# A nanobody against an ACT domain-containing protein from Methanocorpusculaceae

The surface covered by this nanobody consisted mainly of β-strands and their adjoining loops, with aromatic and aliphatic side chains lying among polar ones. It belonged to an ACT domain-containing protein from Methanocorpusculaceae, and the sequence used may represent a single domain of that protein.

Target sequence: MTEKYIIKQLSIFSENKAGKLAAIAKIFLDTGVSIQAFNIAEANNFGVIRAIVDKPEIAFNEFAKQNYALQYTDVLAIKMKDVPGGLYEVANLLGGLGINIEYAYAFRSGDYGALIVKVTNPREAALKIVEAGIELLPAKDYNF

Starting nanobody (VHH) sequence: EVQLVESGGGLVQAGGSLRLSCVASGIPIRRLALAWYRQPPGNERDWVATIAAAKLKYADSVKGRFTVSRDNAKNTLYLQMNSLEPEDTATYYCWDVFNDIWGQGTLVTVSS

Computed backbone of the complex, before any changes:
Amino acid sequence: MTEKYIIKQLSIFSENKAGKLAAIAKIFLDTGVSIQAFNIAEANNFGVIRAIVDKPEIAFNEFAKQNYALQYTDVLAIKMKDVPGGLYEVANLLGGLGINIEYAYAFRSGDYGALIVKVTNPREAALKIVEAGIELLPAKDYNF
Amino acid sequence: EVQLVESGGGLVQAGGSLRLSCVASGIPIRRLALAWYRQPPGNERDWVATIAAAKLKYADSVKGRFTVSRDNAKNTLYLQMNSLEPEDTATYYCWDVFNDIWGQGTLVTVSS
Repeated sequence: MTEKYIIKQLSIFSENKAGKLAAIAKIFLDTGVSIQAFNIAEANNFGVIRAIVDKPEIAFNEFAKQNYALQYTDVLAIKMKDVPGGLYEVANLLGGLGINIEYAYAFRSGDYGALIVKVTNPREAALKIVEAGIELLPAKDYNF
Repeated sequence: EVQLVESGGGLVQAGGSLRLSCVASGIPIRRLALAWYRQPPGNERDWVATIAAAKLKYADSVKGRFTVSRDNAKNTLYLQMNSLEPEDTATYYCWDVFNDIWGQGTLVTVSS
């Protein structure tokens, strides 16, 4: 029932050195895979590139062929108003539901904002969010 | 879900060797990016080593003395520590880079 809200994010290990983003971006170019949302997380002497793409299986297979360490991470996209207070409203509601956000990143999606969130149990969280009347964006808007 | 459990810590004389283990569950270890960290008594956690795919990287303070390896069949990450010094005394943690999951740690005490 909630699987339609589970977005597959690529999490790609990256060394912290010049040219690594360009190398990763070239793989997306060469495979014809479009980036829908993107984030870079840094940890000490390395980083994790987080990408939501239209064709995650094609990209995953090519990164794996090139010996990148990567995995899928299940994330949710929460619709938020593209006005002041939109993020606060969403964050406050999730806190009230007891949903712990491990990380989040936001981007504009058409004429509204979307908050991509990683939570501990995304399927359980999706159920709580939908039952609370908070709008989740379907995975097909991102992975297609 | 990913879980990490460290073991193999203990008391060892300076100059000695010790091998730590980090058993992963929930995903094949070959798909993980893992790091070893250590926390000396009363100090912050320091990075020790990282293994991701075929790439290994070590902190300067442990190069040549510590070696990271994986056993995919046992889903286990190892840290082989040789030529131990009292300054290596710390609680050693295994960390899952992708999922931000830490193990409980295993204590290593190096006596002079």

All structures and changes in binding described here were predicted by computation, and none was measured. Residues are numbered sequentially along each chain, without an antibody numbering scheme.

The starting design served as the first running best. Its Phe98, in the third binding loop (CDR3), lay across the target strands carrying Phe13, Val48 and Leu70. Residues from CDR1 and CDR2 also met target Phe13, while the framework reached target Asn44 and Asn45.

## Variant 1: isoleucine 27 to phenylalanine

Binder Ile27, in CDR1, only grazed target Gln71. Replacing it with phenylalanine left predicted binding about the same, and the running best was kept. The ring rested against Gln71, but extra nonpolar contact with this polar residue apparently added little.

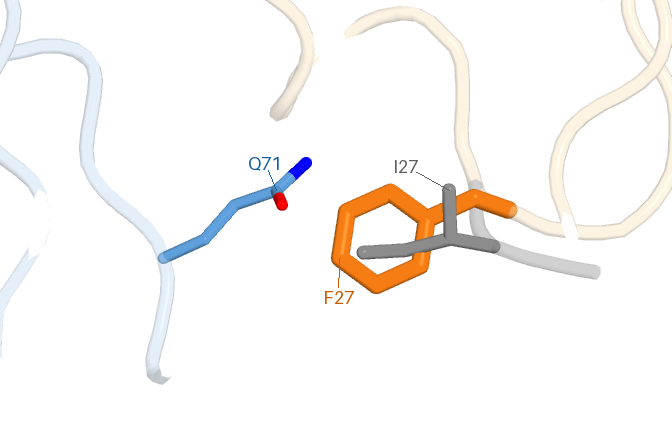
Isoleucine 27 to phenylalanine beside target Gln71, with the old side chain in gray, the new one in orange and target residues in blue. Dashes in these pictures mark polar contacts in a single prediction; the discussion ignores those that don't recur across predictions.

## Variant 2: phenylalanine 98 to tyrosine

This replacement added a hydroxyl to binder Phe98, which contacted target Ser11, Ile12, Phe13, Val48, Ala69, Leu70 and Gln71. The variant was a poorer predicted binder and was set aside. It could not be placed reliably on the target. One possible reason is the cost of burying a hydroxyl in a largely nonpolar patch without a hydrogen-bond partner.

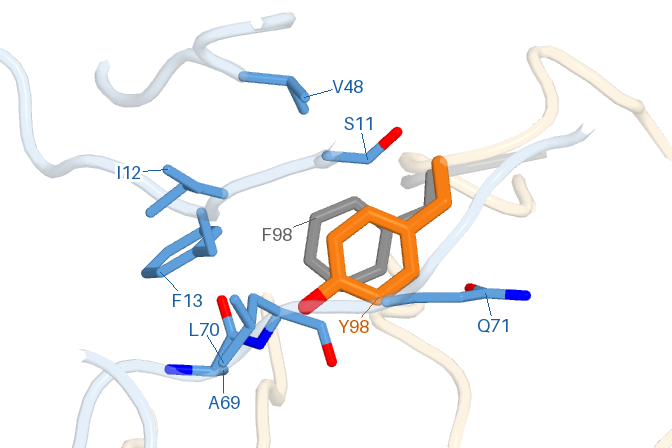
Phenylalanine 98 to tyrosine, with target residues including Phe13, Val48 and Leu70.

## Variant 3: arginine 31 to lysine and phenylalanine 98 to glutamine

Binder Arg31, in CDR1, lightly touched target Phe60, Leu70 and Gln71, while Phe98 covered the patch around target Phe13. With lysine and glutamine in their respective places, the modelled interaction got weaker, and neither was kept. No dependable bound arrangement emerged. A polar amide probably suited the patch less well than the ring, although the lysine may also have contributed.

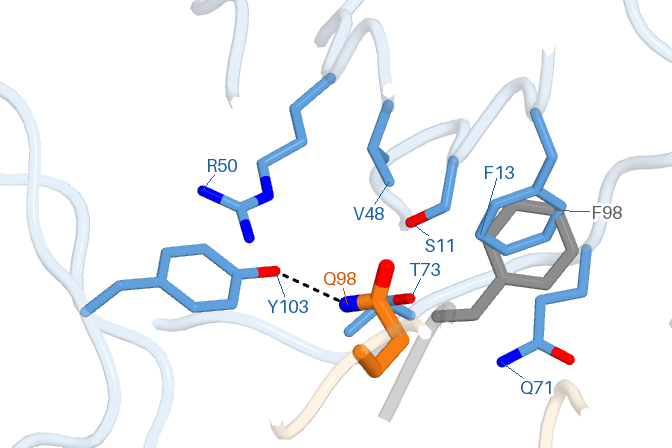
Phenylalanine 98 to glutamine, with target residues including Phe13, Val48, Arg50 and Gln71.

## Variant 4: alanine 52 to lysine

Binder Ala52, in CDR2, set its methyl group against target Phe13. Lysine here was expected to hurt binding greatly, so alanine stayed. The position of the nanobody became uncertain, perhaps because a positive charge was hard to accommodate where the interface would shield it from water.

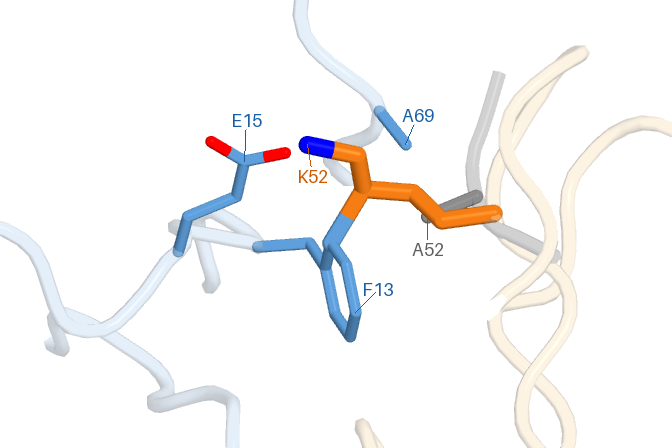
Alanine 52 to lysine near target Phe13, Glu15 and Ala69.

## Variant 5: phenylalanine 98 to glycine

Glycine removed the binder side chain that spanned target Phe13, Val48 and Leu70. The result was a far poorer predicted binder, and the starting design remained the running best. There was no trustworthy complex to inspect, but glycine would be likely to leave the nonpolar patch uncovered and make CDR3 more flexible.

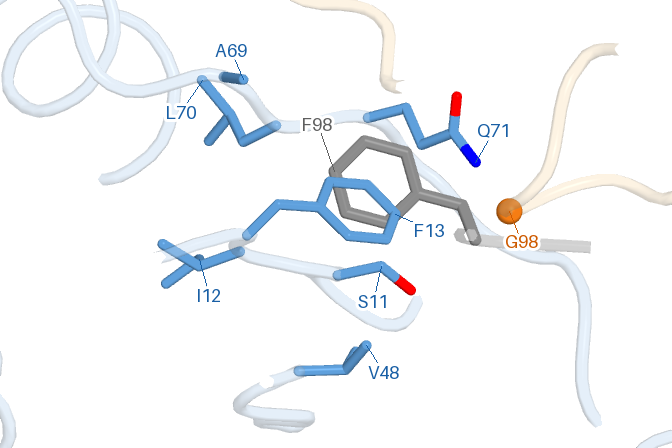
Phenylalanine 98 to glycine, with target residues including Ser11, Phe13, Val48 and Leu70.

## Variant 6: proline 28 to asparagine, lysine 55 to leucine and phenylalanine 98 to glycine

In the binder, Pro28 of CDR1 had no consistent target contact, Lys55 of CDR2 sat near the like charge of target Lys20, and Phe98 covered the nonpolar patch. Replacing all three made the modelled interaction much weaker, and the set was dropped. The binding geometry was unresolved. Glycine 98 alone had already caused a large loss, and any relief of charge repulsion at position 55 did not make up for it.

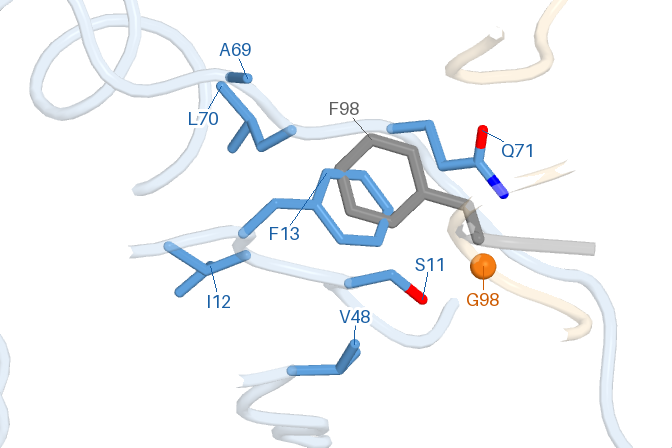
Phenylalanine 98 to glycine, with target residues including Phe13, Ala69 and Gln71.

## Variant 7: leucine 32 to threonine

Binder Leu32, in CDR1, made only glancing contact with target Gln71. The smaller, more polar threonine was expected to help, and this variant became the running best.

Thr32 itself merely brushed target Ala69, but neighbouring binder Arg31 gained a backbone-to-backbone hydrogen bond with target Leu70. The benefit may therefore have been indirect, with threonine letting CDR1 settle against the target strand.

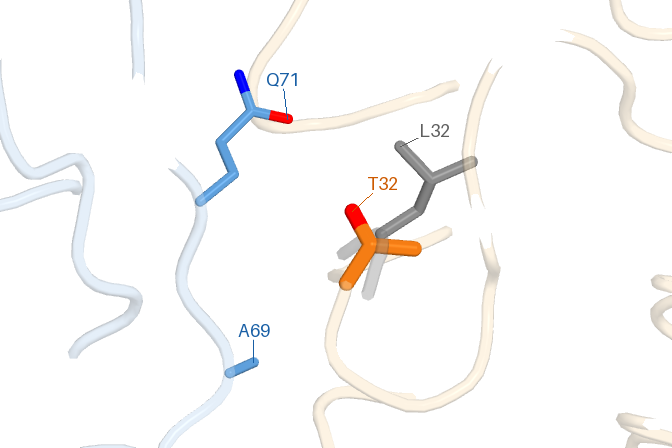
Leucine 32 to threonine beside target Ala69 and Gln71.

## Variant 8: phenylalanine 98 to glycine, with Thr32 present

In the new running best, binder Phe98 still lay against target Phe13, Val48, Leu70 and their neighbours. Changing it to glycine weakened the modelled interaction sharply, and the replacement was discarded. The nanobody had no reliable placement, suggesting that the added CDR1 hydrogen bond could not stand in for packing at position 98.

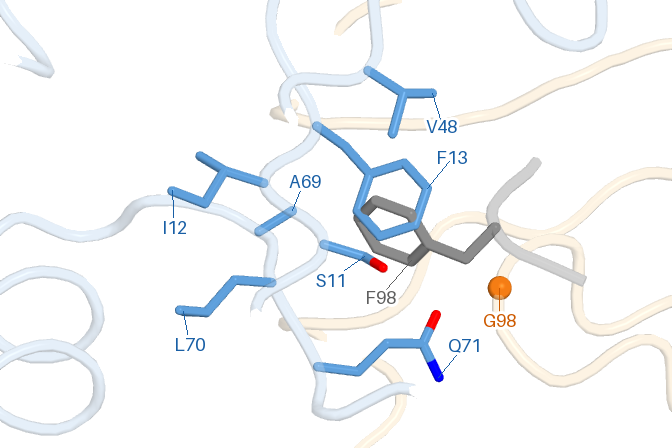
Phenylalanine 98 to glycine, with target residues including Ile12, Phe13 and Leu70.

## Variant 9: phenylalanine 98 to methionine

Methionine put a flexible nonpolar chain in place of the binder ring that covered target Phe13, Val48 and Leu70. This variant was a much poorer predicted binder and was not carried forward. Its contacts could not be assigned with confidence. Nonpolar character alone seemed insufficient, and shape or rigidity may also have mattered.

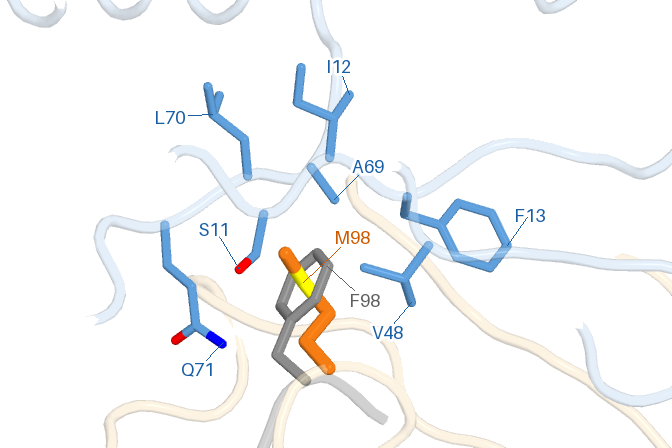
Phenylalanine 98 to methionine, with target residues including Phe13, Val48 and Leu70.

## Variant 10: arginine 31 to asparagine, alanine 54 to glutamine and phenylalanine 98 to isoleucine

Binder Arg31 shared a backbone hydrogen bond with target Leu70, Ala54 in CDR2 had no lasting contact, and Phe98 occupied the nonpolar patch. Together the replacements gave a better predicted binder, and all three entered the running best.

Asn31 made a backbone hydrogen bond to target Gln71, while Gln54 lay against target Asn67 and made a backbone hydrogen bond to it. Ile98 covered a smaller area than the ring had, meeting target Phe13, Leu70 and Gln71. Elsewhere, binder Tyr37 bonded to the backbone of target Asn44, binder Ala53 reached Asn67 and binder Lys57 reached Glu15, although binder Thr50 lost touch with Phe13.

Branched isoleucine plausibly preserved enough central packing while CDR2 extended the interface. No replacement was tested alone, so the credit belonged to the set.

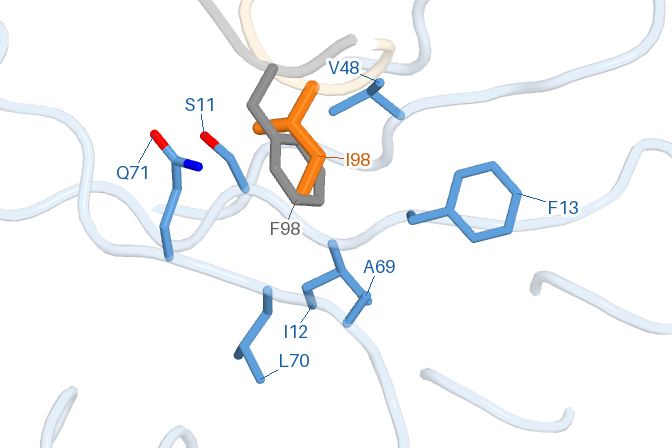
Phenylalanine 98 to isoleucine, with target residues including Phe13, Leu70 and Gln71.

## Variant 11: threonine 50 to aspartate, alanine 52 to isoleucine and isoleucine 98 to leucine

In CDR2, Thr50 rested on target Phe46 and Ala52 on target Phe13, while binder Ile98 met Phe13, Leu70 and Gln71. The combined replacement was expected to hurt and was not adopted.

The nanobody shifted on the target. Asp50 held no steady contact, Ile52 stayed on Phe13, and Leu98 additionally reached target Ser11 and Val48. Binder Asn31 switched its backbone bond from Gln71 to Leu70, and binder Asp96 and Val97 gained contacts with Gln71 and Phe46, respectively. However, binder Ala33 left Phe13 and Tyr37 lost its bond to the target Asn44 backbone. A carboxylate beside Phe46 may have been unfavourable, but its effect was not isolated.

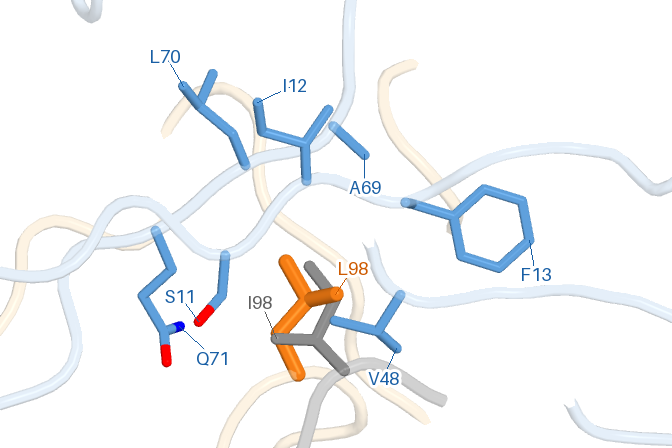
Isoleucine 98 to leucine, with target residues including Ser11, Phe13, Val48 and Leu70.

## Variant 12: valine 97 to lysine

In the running best, Val97 of CDR3 leaned on target Phe13. With lysine there, the modelled interaction got weaker, so valine was retained.

Lys97 touched both Phe13 and Phe46, and binder Trp95 also gained contact with Phe46. Against that, binder Asn31 lost its backbone bond to target Gln71, and binder Tyr37 lost its packing and backbone bond with target Asn44. Fitting a long, charged residue among the aromatic rings probably disturbed these surrounding contacts.

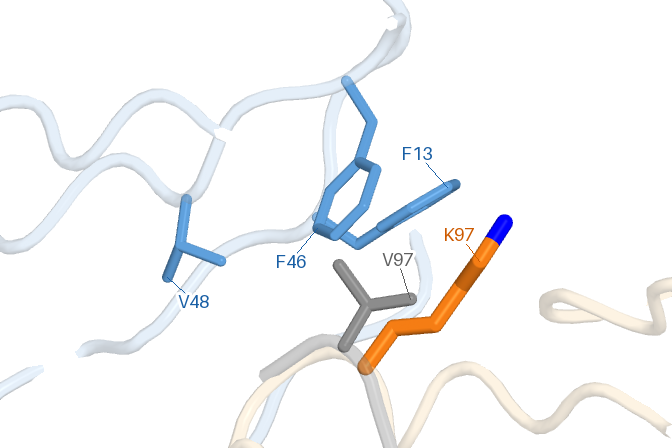
Valine 97 to lysine near target Phe13, Phe46 and Val48.

## Variant 13: alanine 33 to phenylalanine and lysine 55 to glutamine

Binder Ala33, in CDR1, sat directly against target Phe13, whereas Lys55 now skimmed target Asn67. The pair of replacements produced a far poorer predicted binder and was rejected. No convincing complex was obtained. Crowding by a ring where a methyl group had fitted was a likely cause, though a role for the glutamine could not be excluded.

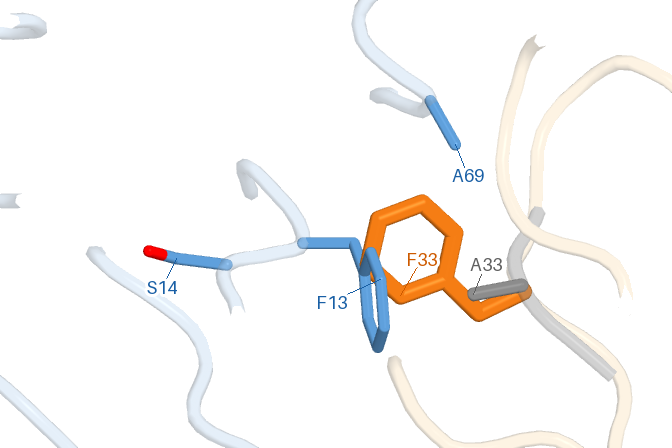
Alanine 33 to phenylalanine, with the variant laid onto the earlier design's pose beside target Phe13, Ser14 and Ala69.

## Variant 14: arginine 30 to valine and lysine 55 to asparagine

Binder Arg30, in CDR1, had no persistent target partner, and Lys55 was only just in reach of target Asn67. The modelled interaction got stronger with valine and asparagine, and both passed into the running best.

Val30 likewise had no regular partner and Asn55 only grazed Asn67, so the contacts did not explain the gain. Both replacements removed a positive charge, which may have mattered at longer range.

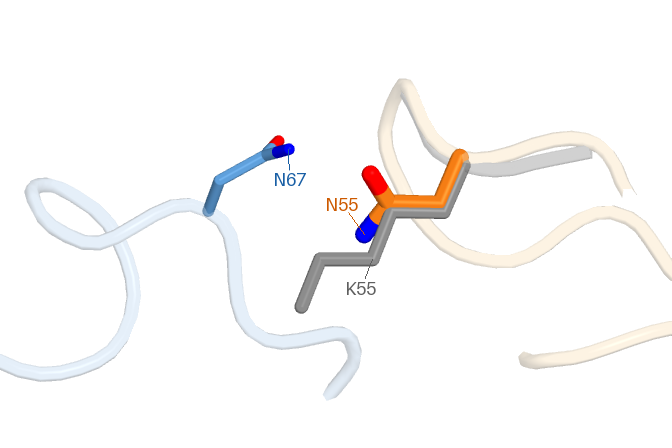
Lysine 55 to asparagine beside target Asn67.

## Variant 15: alanine 52 to phenylalanine

This replacement put a ring at binder position 52, where alanine touched target Phe13. Predicted binding was essentially unchanged, and the running best kept alanine.

Phe52 contacted target Phe13 and Glu15, while binder Ala53 lost contact with target Ala69, so gain and loss may have cancelled. Tolerance of a ring suggested that the earlier lysine had suffered more from charge than size, although the surrounding sequence had since changed.

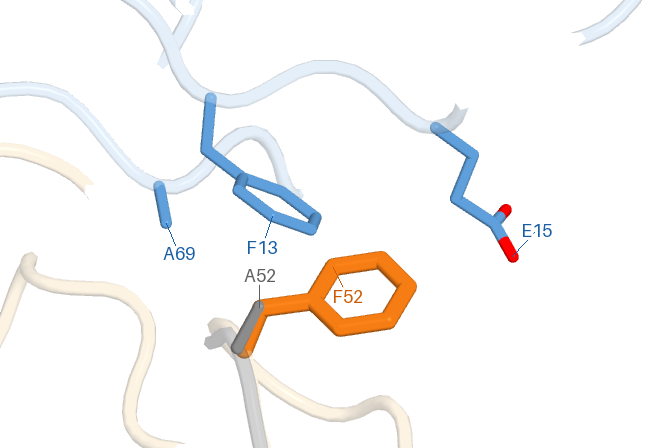
Alanine 52 to phenylalanine near target Phe13, Glu15 and Ala69.

## Variant 16: threonine 32 to glutamate

Binder Thr32 lightly touched target Ala69 and Gln71. Glutamate was expected to hurt severely and was not kept. It made the same faint contacts, which left the loss unexplained. Since threonine had also outperformed leucine, this position may favour a compact, uncharged side chain.

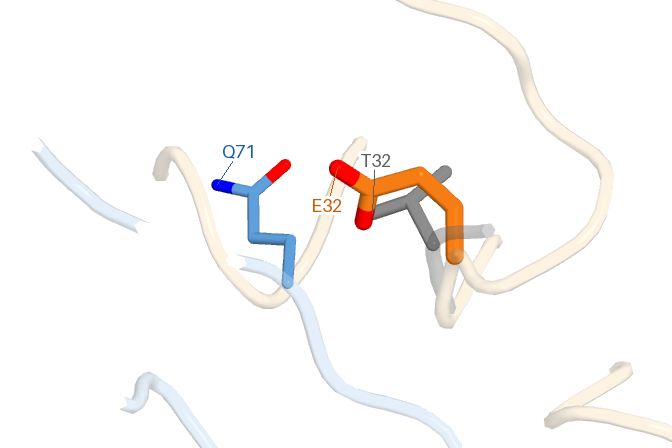
Threonine 32 to glutamate beside target Gln71.

## Variant 17: asparagine 31 to tyrosine, asparagine 55 to threonine and lysine 57 to histidine

At this stage binder Asn31 brushed target Leu70 and Gln71, and Asn55 brushed target Asn67. Lys57, in CDR2, lay against target Glu15 and formed a salt bridge with it. The triple replacement made the modelled interaction much weaker, and the running best stood.

Tyr31 made only slight contacts with target Ala69, Leu70 and Gln71. Thr55 and His57 both hydrogen-bonded to Glu15, and His57 also met target Phe46. Binder Tyr37 exchanged its bond to the Asn44 backbone for another to that residue, Ala53 left target Ala69, and Gln54 lost its backbone bond to target Asn67. The new hydrogen bonds may have been poor substitutes for the salt bridge and lost CDR2 contacts, but no single replacement could be blamed.

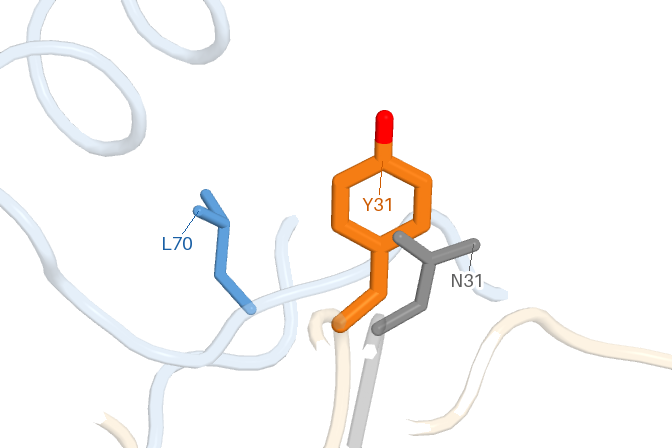
Asparagine 31 to tyrosine beside target Leu70.

## Variant 18: proline 28 to threonine

Binder Pro28, in CDR1, made no sustained contact with the target. Threonine gave a better predicted binder, which became the running best.

Thr28 and binder Val30 both gained backbone hydrogen bonds to target Gln71, and Thr32 settled against that residue. Binder Tyr37 lost its bond to the target Asn44 backbone. Proline restricts backbone geometry and lacks an amide hydrogen, so replacing it probably let CDR1 fit more closely around Gln71.

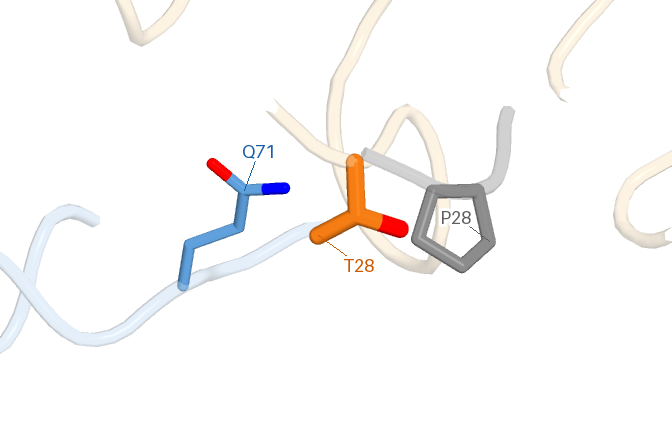
Proline 28 to threonine beside target Gln71.

## The resulting design and what this target favoured

Variant 18 was the best overall, a far better predicted binder than the start, with a confidently modelled interface. It carried the new residues Thr28, Val30, Asn31, Thr32, Gln54, Asn55 and Ile98.

Final nanobody sequence: EVQLVESGGGLVQAGGSLRLSCVASGITIVNTALAWYRQPPGNERDWVATIAAQNLKYADSVKGRFTVSRDNAKNTLYLQMNSLEPEDTATYYCWDVINDIWGQGTLVTVSS

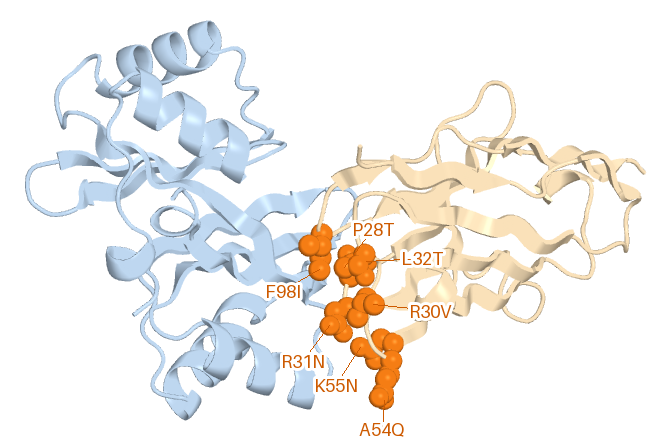
The whole final complex, with the target in pale blue, the binder in pale orange and side chains that differ from the start as orange spheres.

The predictions favoured a nonpolar centre around target Phe13, supplied by binder Ala33, Ala52, Val97 and Ile98, with binder Trp47 and Trp95 covering target Phe46. Position 98 suited phenylalanine or, alongside its companion replacements, isoleucine. Position 52 accepted alanine or phenylalanine, whereas position 33 probably needed to stay small.

Around that centre, they favoured CDR1 backbone hydrogen bonds to target Leu70 and Gln71, supported by threonine at binder positions 28 and 32. In CDR2, the preferred design had Gln54 against target Asn67 and a positive Lys57 paired with target Glu15, although neither contribution was isolated.

The predictions argued against glycine, methionine or tyrosine at binder position 98, lysine at 52 or 97, and glutamate at 32. Added side-chain contact was not enough by itself: the modelled target favoured uncharged, well-fitted packing at the centre, with the binder's loops close enough to hydrogen-bond at the edges.